Antibody Fv variants against a SlmA-like domain

The target was Tetracyclin repressor SlmA-like C-terminal domain-containing protein.

Target sequence (residues cited without a prefix): MTTAAAELETEVRRLRIRIISLTTAQLDEAAPPAASRRAAIREALTEFSQVGSEARPVPELADQNLADQVVVLLEHGLRSARTLPEPDRENRIDTLTEAAVRLRRTLA

Starting Fv (heavy chain H: and light chain L:, each numbered sequentially): VH: QITLKESGPTLVKPTQTLTLTCTVSGFSLDDDEVHWIRQPPGKALEWLGVIDSGGYKIYNAAFMSRLTITKDNSKNQVVLTMNNMDPVDTATYYCARIRRGGSVFDYWGQGTLVTVSS VL: DIQMTQSPSSLSASVGDRVTITCKASQDISDFLAWYQQKPGKAPKLLIYDASNRFTGVPDRFSGSGYGTDFTFTISSLQPEDIATYFCQQYVFDPYTFGQGTKLEIK

Folding the sequences together gives this model.
């Protein structure tokens, strides 16, 4: 396990905790630049898929599934990146981590 | 050798604007991020905010209406500006680093005491 | 905001004693908990991160444990240079919040 992989795994854990703690009302609150926290999460899911899953469409599921979707897409992106030679592997992992951190800070 | 050092005025009058500068060495503001944290006398540390390596700014909601954090990578400086100071803002102000990919404050400045008094 | 509550506020112990400080979070923070040492007039220093991992160069007499809401910091054999205030911090998400500190003195 590389240091880049460990950093992404840490952000996945942190994002999961944040998202499961949010009520429906909190998901509806504005989260600039996104219209709401819910919108920010869904925009991030699209970005995670673009980077790690060849832009496969992300199903729009109910609120209780948002944390699991984040975990699934980021973990899949990490597994996909491990099939790449360096420097592409580390670049992909770093890109996913930056997107994850951006989402976490938007959800603050 | 990683260092951070806070500098600026030690005495500010109520309603004035505080400007503090954190000068860093041993790392790049393009890679790592610097946070501002303060400690009122006898009280817990309070996180104020951060400017990340990409220039995004996140502020504690309790202070965001009067807080600005900026950086100048070429000068190795991160600047805290806090408007409309009040005696309750008297505190030791610290800057602290989180390294790229990290989650904890691994290096802190020595801190500077700012007194807000008539 | 997540509130961090430390116990005790201060304590006094002898060289060689085992010292224990606790920190409680107002909600589940998993293991995203750090411990810092701050000597008077000096910068805080990171000791423990992720609840139980010693930071580089930290002596092995310092340790941490816990998960969720209840955390413990231990000095296995107190040394004279360990006089300081110790505080915990959560970093699960913003705003980061800190315990009020525990002042440790040597008898």
């Amino acid at each position: 396990m590389t240091t880049a992989a460990a950093e992404l795994e840490t952000e996945v854990r942190r994002l999961r905790i944040r998202i499961i703690s949010l009520t429906t009302a909190q998901l509806d609150e504005a989260a600039p630049p996104a219209a709401s926290r819910r919108a920010a999460i869904r925009e991030a899911l699209t970005e995670f898929s673009q980077v790690g899953s060849e832009a496969r469409p992300v199903p729009e599921l109910a609120d209780q599934n948002l944390a699991d979707q984040v975990v699934v897409l980021l973990e899949h992106g990490l597994r996909s990146a491990r099939t790449l030679p360096e420097p592409d592997r580390e670049n992909r992992i770093d890109t996913l981590t930056e997107a994850a951190v951006r989402l976490r800070r938007t959800l603050a | 050798q990683i260092t951070l050092k806070e500098s600026g005025p030690t005495l500010v009058k109520p309603t004035q604007t505080l400007t503090l500068t954190c000068t860093v060495s041993g790392f790049s503001l393009d890679d790592d991020e610097v946070h501002w944290i303060r400690q009122p006398p006898g009280k817990a540390l309070e996180w104020l905010g951060v400017i990340d390596s990409g220039g995004y700014k996140i502020y504690n909601a309790a202070f965001m209406s009067r807080l600005t954090i900026t950086k100048d990578n070429s000068k190795n400086q991160v600047v805290l500006t806090m408007n409309n100071m009040d005696p309750v803002d008297t505190a030791t102000y610290y800057c602290a680093r989180i390294r790229r990919g990290g989650s904890v404050f691994d290096y802190w400045g020595q801190g500077t005491l700012v007194t807000v008094s008539s | 905001d997540i509130q961090m509550t430390q116990s005790p506020s201060s304590l006094s112990a002898s060289v060689g004693d085992r010292v224990t400080i606790t920190c409680k979070a107002s909600q589940d923070i998993s293991d995203f908990l750090a411990w810092y040492q701050q000597k008077p007039g000096k910068a805080p220093k990171l000791l423990i991160y992720d609840a139980s991992n010693r930071f580089t160069g930290v002596p092995d007499r310092f340790s941490g444990s816990g998960y969720g809401t209840d955390f413990t910091f231990t000095i296995s054999s107190l040394q004279p240079e360990d006089i300081a205030t110790y505080f915990c911090q959560q970093y699960v998400f913003d705003p980061y919040t800190f315990g009020q500190g525990t002042k440790l003195e040597i008898k």

All structures and binding effects here were computed, and confirming them would take experiments.

Round 1. L:F93→D was predicted to be very harmful relative to the starting design. In CDR-L3, the phenylalanine had rested against the target's R18, and without it the model found no reliable binding pose. Aspartate could in principle pair with arginine, so the result suggested that the ring's broad surface mattered more here than an opposite charge.

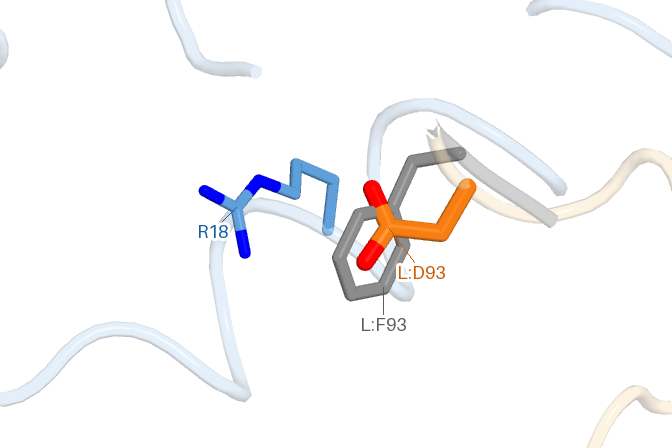
L:F93→D beside R18, with the old side chain in gray, the new one in orange and the target in blue. Throughout, dashed lines are the polar contacts of just the one model drawn; the text follows the consensus of the predictions, so the two can differ.

Round 2. With L:F32→H, predicted binding was much weaker. This CDR-L1 phenylalanine had lain across T10, R13, R14 and I17 on a target helix, and the variant could not be placed with confidence. Histidine is also a flat ring, but it is smaller and more polar, and probably covered that patch less well.

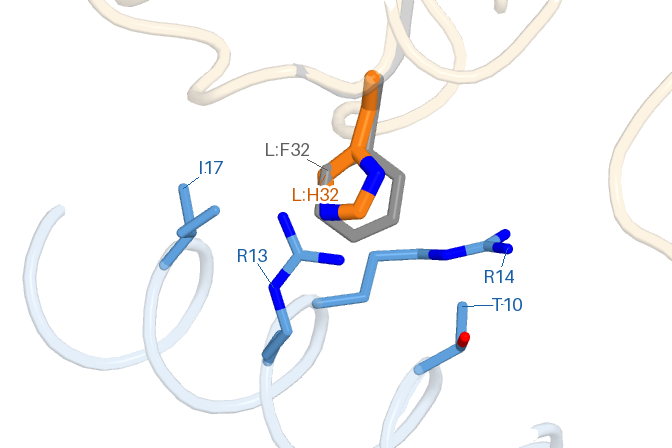
L:F32→H, overlaid on the earlier pose, with target T10, R13, R14 and I17.

Round 3. H:E33→W + L:F32→W + L:V92→W made the Fv far less likely to bind, by the model. The original residues had supplied a salt bridge to R105, the packing around R13 and R14, and a contact with I17, respectively. No dependable pose remained. Either the lost charge or crowding by three tryptophans could have been responsible.

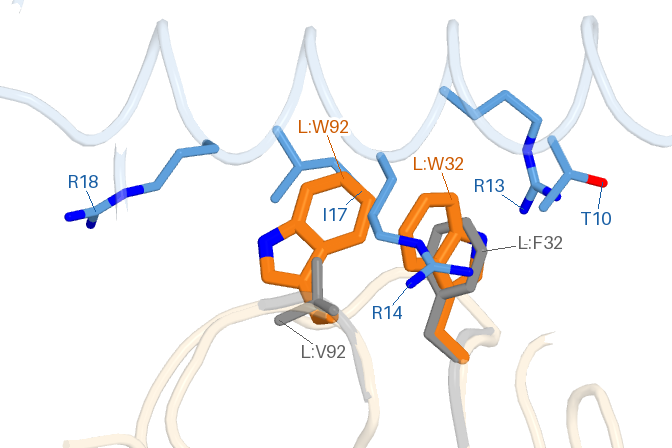
L:F32→W + L:V92→W, overlaid on the earlier pose, with target T10, R13, R14, I17 and R18.

Round 4. L:F32→K + L:D94→Q + L:Y96→F was predicted to be strongly harmful. In CDR-L3, L:D94 had touched A108, while L:Y96 had only grazed R14 and R104. The variant's placement was uncertain, but lysine at L:32 would have put a positive charge beside R13 and R14, a plausible source of repulsion.

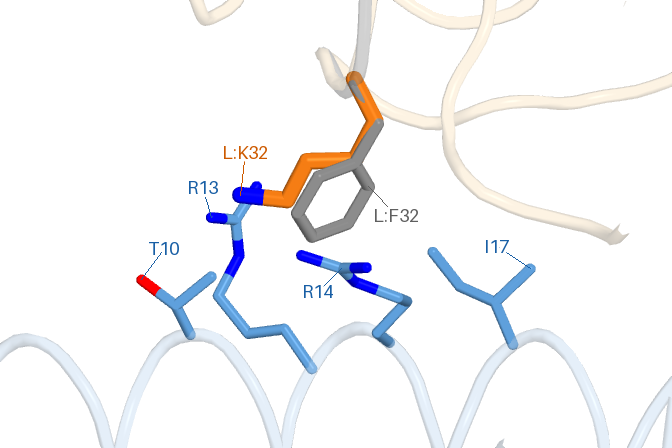
L:F32→K, superimposed on the earlier pose, near target T10, R13, R14 and I17.

Round 5. Predicted binding was far weaker after H:R99→D + H:G101→H + L:F32→T. In CDR-H3, H:R99 had formed a salt bridge with E7, which H:G101 just reached. The model gave no trustworthy complex. Aspartate may have repelled E7, and threonine offered much less packing surface than the ring at L:32.

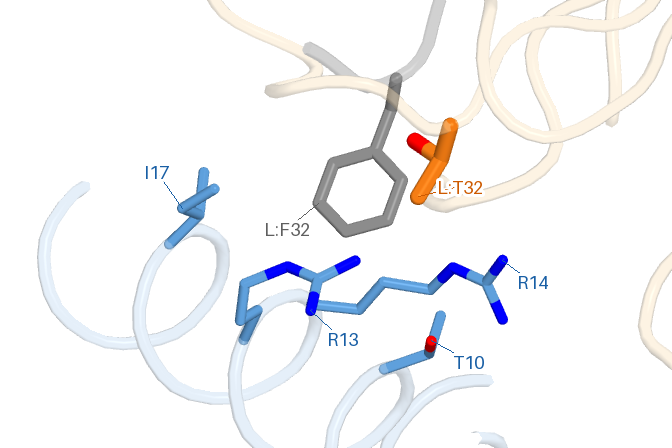
L:F32→T with target T10, R13, R14 and I17.

Round 6. The model rated H:R99→H + L:F32→H + L:D94→Q much less likely to bind. The changes replaced the partners of E7, the T10 to I17 patch and A108, and left no convincing pose. Since L:F32→H had been damaging alone, it may have accounted for the loss without the other two.

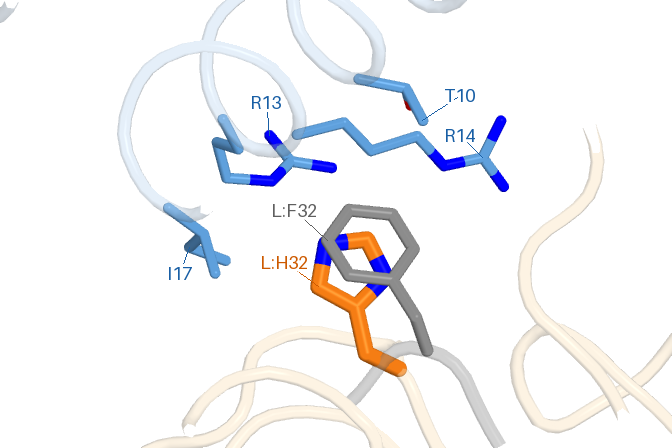
L:F32→H beside target T10, R13, R14 and I17.

Round 7. H:E33→A + L:D31→E + L:F32→Q was predicted to be harmful. H:E33 and L:D31 had formed salt bridges with R105 and R13, and the new contacts could not be reliably assigned. Glutamate preserved the charge at L:31, which made the missing heavy-chain acid and the missing ring the likelier causes.

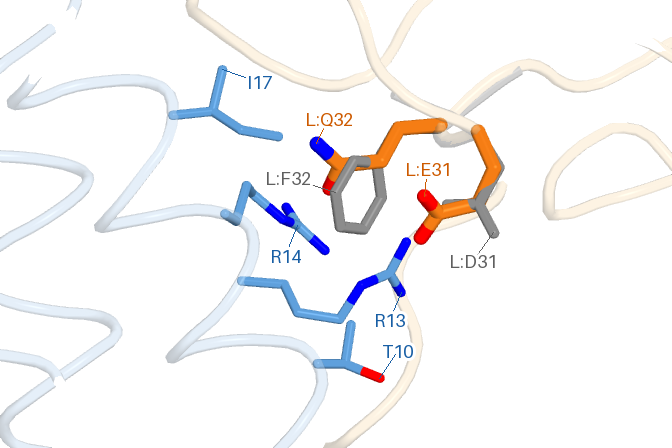
L:D31→E + L:F32→Q, overlaid on the earlier pose, with target T10, R13, R14 and I17.

Round 8. H:R100→E + L:D31→K + L:Y96→A gave much weaker predicted binding. H:R100 had paired with the target's D94 and E98, and L:D31 with R13, whereas L:Y96 had made only glancing contacts. The two charge reversals would have set like charges together, perhaps explaining why no clear pose emerged.

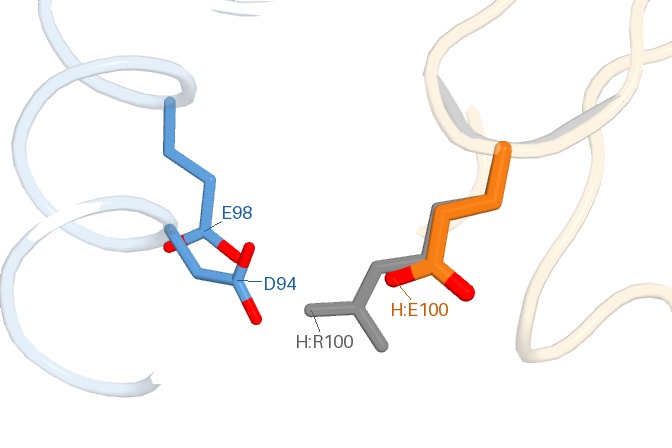
H:R100→E, superimposed on the earlier pose, with target D94 and E98.

Round 9. With L:D28→V + L:F32→Q + L:F93→Y, the Fv was far less likely to bind, by the model. L:D28 had scarcely reached I17, and tyrosine kept a ring available for R18. With no reliable structure to inspect, the most plausible cause was again the loss of packing by L:F32.

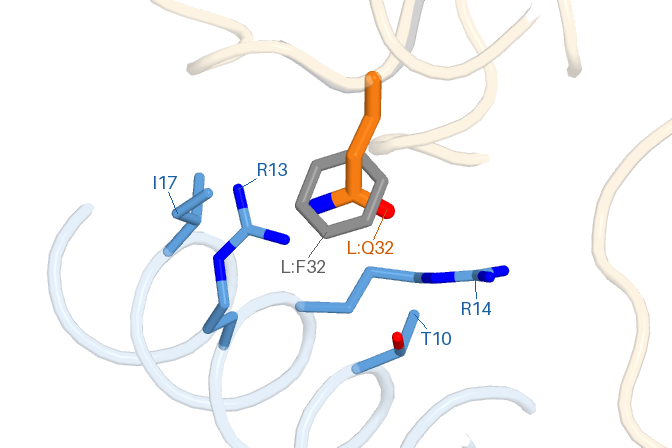
L:F32→Q, overlaid on the earlier pose, near target T10, R13, R14 and I17.

Round 10. H:H35→E + H:G101→Y + L:F93→Y was predicted to be harmless but brought no gain. H:E35 turned a marginal contact with R105 into a salt bridge, H:Y101 lay against T97 and V101, and L:Y93 still met R18. Elsewhere, the L:S30 hydrogen bond to R13 and the L:V92 contact with I17 disappeared, possibly cancelling the additions.

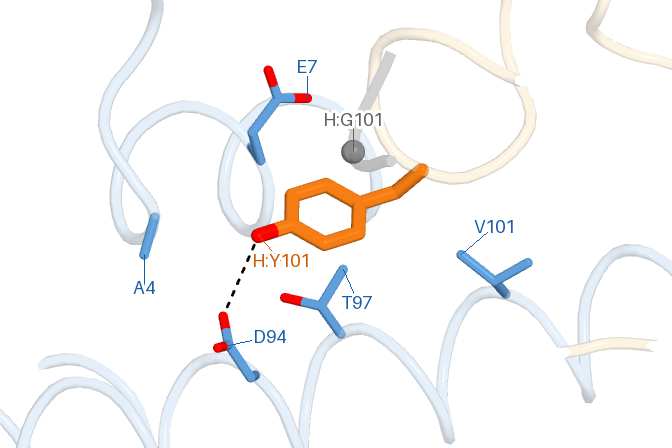
H:G101→Y among target A4, E7, D94, T97 and V101.

Round 11. Predicted binding was about the same with H:D52→E + H:S103→Q + L:S30→M. The longer acid at H:52 kept the R105 salt bridge. H:Q103 traded a hydrogen bond to R14 for packing against T10, and L:M30 traded one to R13 for packing against R13 and I17. L:D28 gained contact with I17 and the L:V92 backbone bonded to R14, while H:R99 lost E7 and L:F32 lost I17. These exchanges appeared to balance.

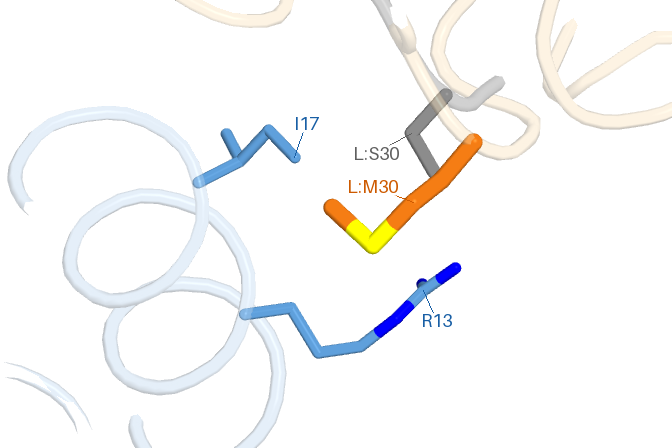
L:S30→M with target R13 and I17.

Round 12. H:E33→W + H:I58→E + L:Y96→D was predicted to be severely harmful. Both heavy-chain residues had engaged R105, one by charge and one by packing, while L:Y96 had sat at the fringe of R14 and R104. The model could not settle on a pose. Disturbing two partners of R105 at once may have cost more than the new acids could repay.

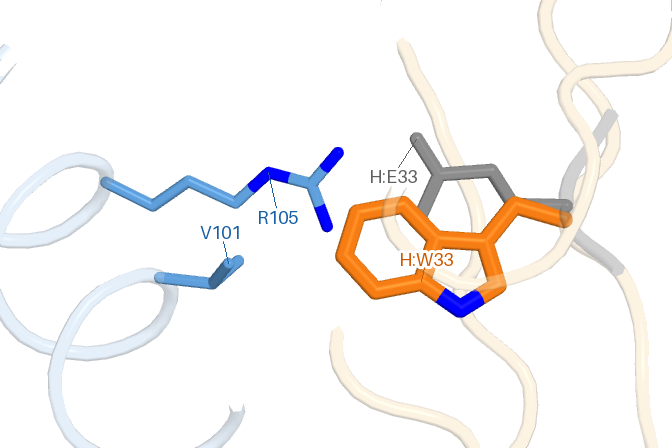
H:E33→W, overlaid on the earlier pose, with target V101 and R105.

Round 13. H:R99→E + L:S30→N + L:D31→G left predicted binding essentially unchanged, and the starting design remained the current lead. H:E99 and L:G31 made no lasting contacts, giving up the salt bridges to E7 and R13, and H:R100 lost E98. L:N30 leaned on I17 where serine had bonded to R13, and the L:V92 backbone gained a hydrogen bond to R14. Those three salt bridges therefore seemed dispensable, at least in this combination.

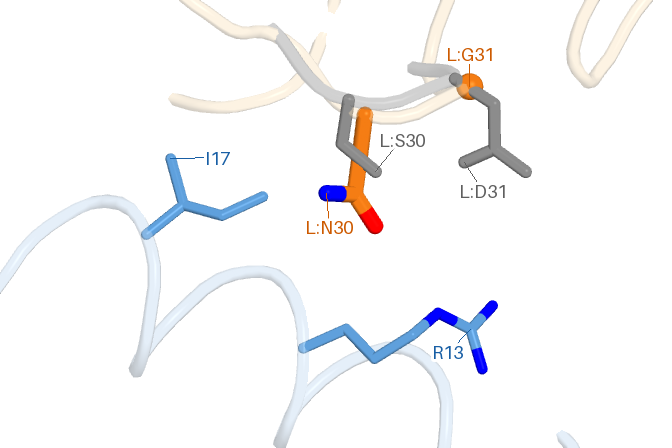
L:S30→N + L:D31→G beside target R13 and I17.

Round 14. H:I58→V made predicted binding much stronger, and this variant became the current lead. The CDR-H2 side chain, now one carbon smaller, still packed against R105. The L:V92 backbone gained its hydrogen bond to R14, while the salt bridges from H:R99 to E7 and H:R100 to E98 were lost. Valine may have let the Fv seat more comfortably, but the contacts did not explain so large a gain.

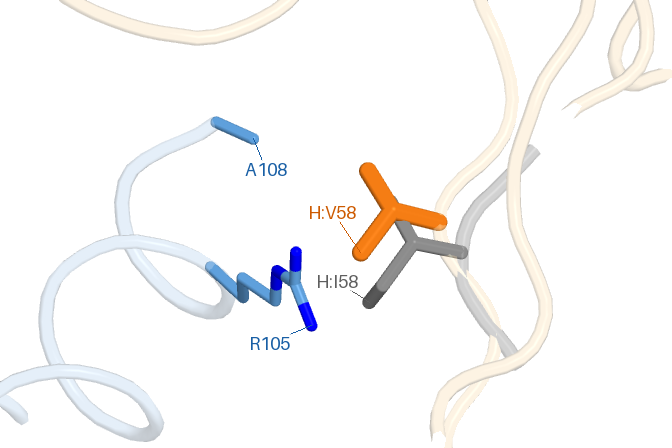
H:I58→V with target R105 and A108.

Round 15. Added to the current lead, L:F93→W + L:D94→E + L:Y96→D was predicted to be helpful, and all three changes were carried forward. Tryptophan extended the L:93 contacts from I17 and R18 to S21 and R104 as well. Where L:D94 had touched A108, glutamate formed salt bridges with R104 and R105 and lay along R105, probably thanks to its extra reach. L:D96 gave up the hydrogen bond that tyrosine had made to R14 in the current lead, and H:D52 lost its R105 salt bridge. No single change could be credited.

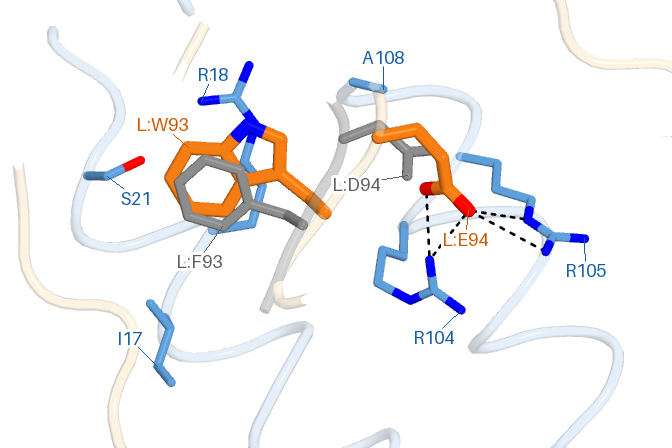
L:F93→W + L:D94→E with target I17, R18, S21, R104, R105 and A108.

Round 16. H:S53→H + H:S103→K + L:W93→F was more likely to bind, by the model, and took over as the current lead. H:H53 brushed E98 where serine had made no stable contact, H:K103 exchanged the R14 hydrogen bond for packing against T10, and H:Y56 gained a hydrogen bond to T106. The restored L:F93 kept all of tryptophan's partners, suggesting that the larger ring was unnecessary, though the source of the gain was not isolated.

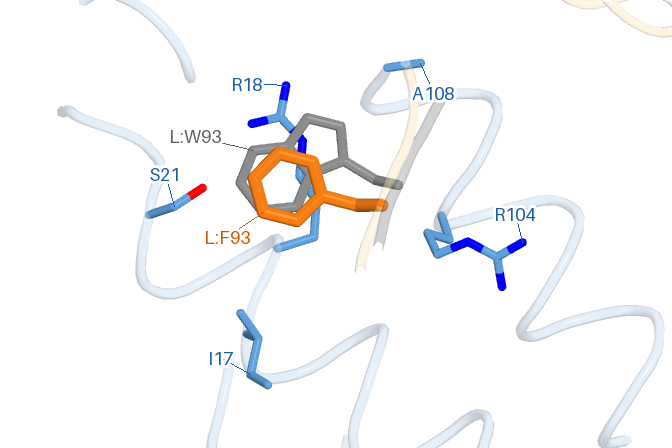
L:W93→F among target I17, R18, S21, R104 and A108.

Round 17. After H:D52→N + L:S30→T + L:F32→I, predicted binding was far weaker than for the current lead. H:52 stayed at the edge of R105, and L:T30 met I17 in place of the hydrogen bond to R13. L:I32 reached only R14, leaving T10 and R13. L:V92 gained packing against R14, but H:Y56 lost T106. A branched side chain at L:32 seemed a poor substitute for the flat ring, although the other changes may have contributed.

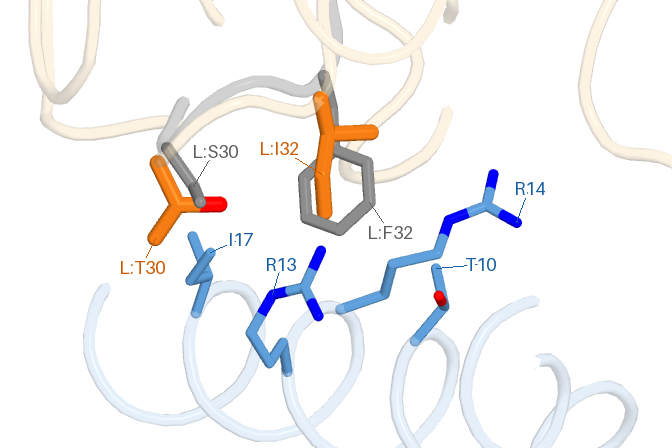
L:S30→T + L:F32→I with target T10, R13, R14 and I17.

Round 18. H:G101→N was predicted to be harmless, with no clear benefit, and was not kept. Where glycine had only grazed E7, asparagine packed against it and formed a hydrogen bond, and the H:R99 salt bridge to E7 returned. Such polar contacts may have done little more than repay the cost of displacing water.

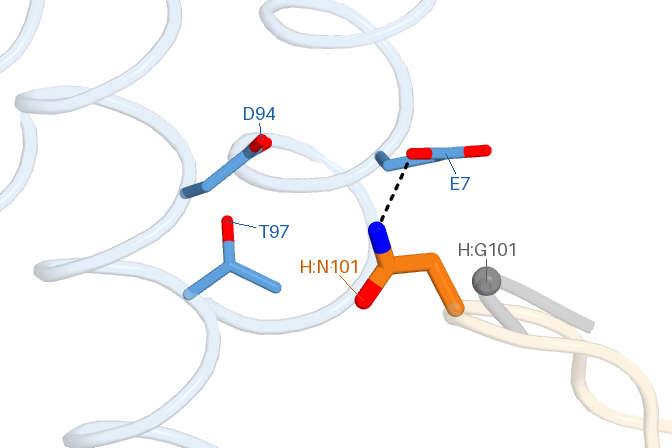
H:G101→N near target E7, D94 and T97.

The best design overall came from round 16. It carried H:S53→H + H:I58→V + H:S103→K + L:D94→E + L:Y96→D, and had a confidently modelled interface and much stronger predicted binding than the start.

Final Fv: VH: QITLKESGPTLVKPTQTLTLTCTVSGFSLDDDEVHWIRQPPGKALEWLGVIDHGGYKVYNAAFMSRLTITKDNSKNQVVLTMNNMDPVDTATYYCARIRRGGKVFDYWGQGTLVTVSS VL: DIQMTQSPSSLSASVGDRVTITCKASQDISDFLAWYQQKPGKAPKLLIYDASNRFTGVPDRFSGSGYGTDFTFTISSLQPEDIATYFCQQYVFEPDTFGQGTKLEIK

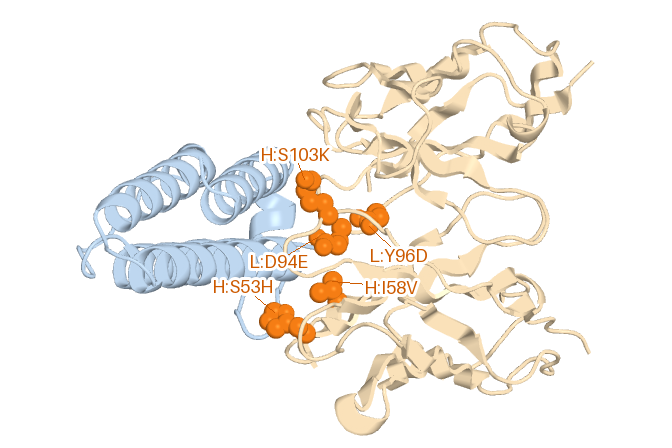
The whole final complex, with the target in pale blue, the binder in pale orange and the side chains that differ from the start as orange spheres.

The predictions favored aromatic rings against the target's arginine-rich helix. L:F32 covered T10, R13 and R14, and every variant that replaced it fared worse, although only histidine was tested alone. L:93 faced I17, R18, S21 and R104, and accepted phenylalanine or, in some combinations, tyrosine or tryptophan. Between these rings, the backbones of L:Y91 and L:V92 held R14.

Around R104 and R105, the predictions favored acids alongside a small hydrophobic residue. Valine at H:58 was the only gain traced to a single change, while support for glutamate at H:33 and L:94 came from contacts and combined changes. L:30, H:99, H:101 and H:103 were more tolerant, and extra contacts with E7 brought no clear predicted benefit. The model argued against replacing L:F32 or exchanging the L:93 ring for an acid and, less certainly, against removing H:E33 or reversing the charges of H:R100 and L:D31 together.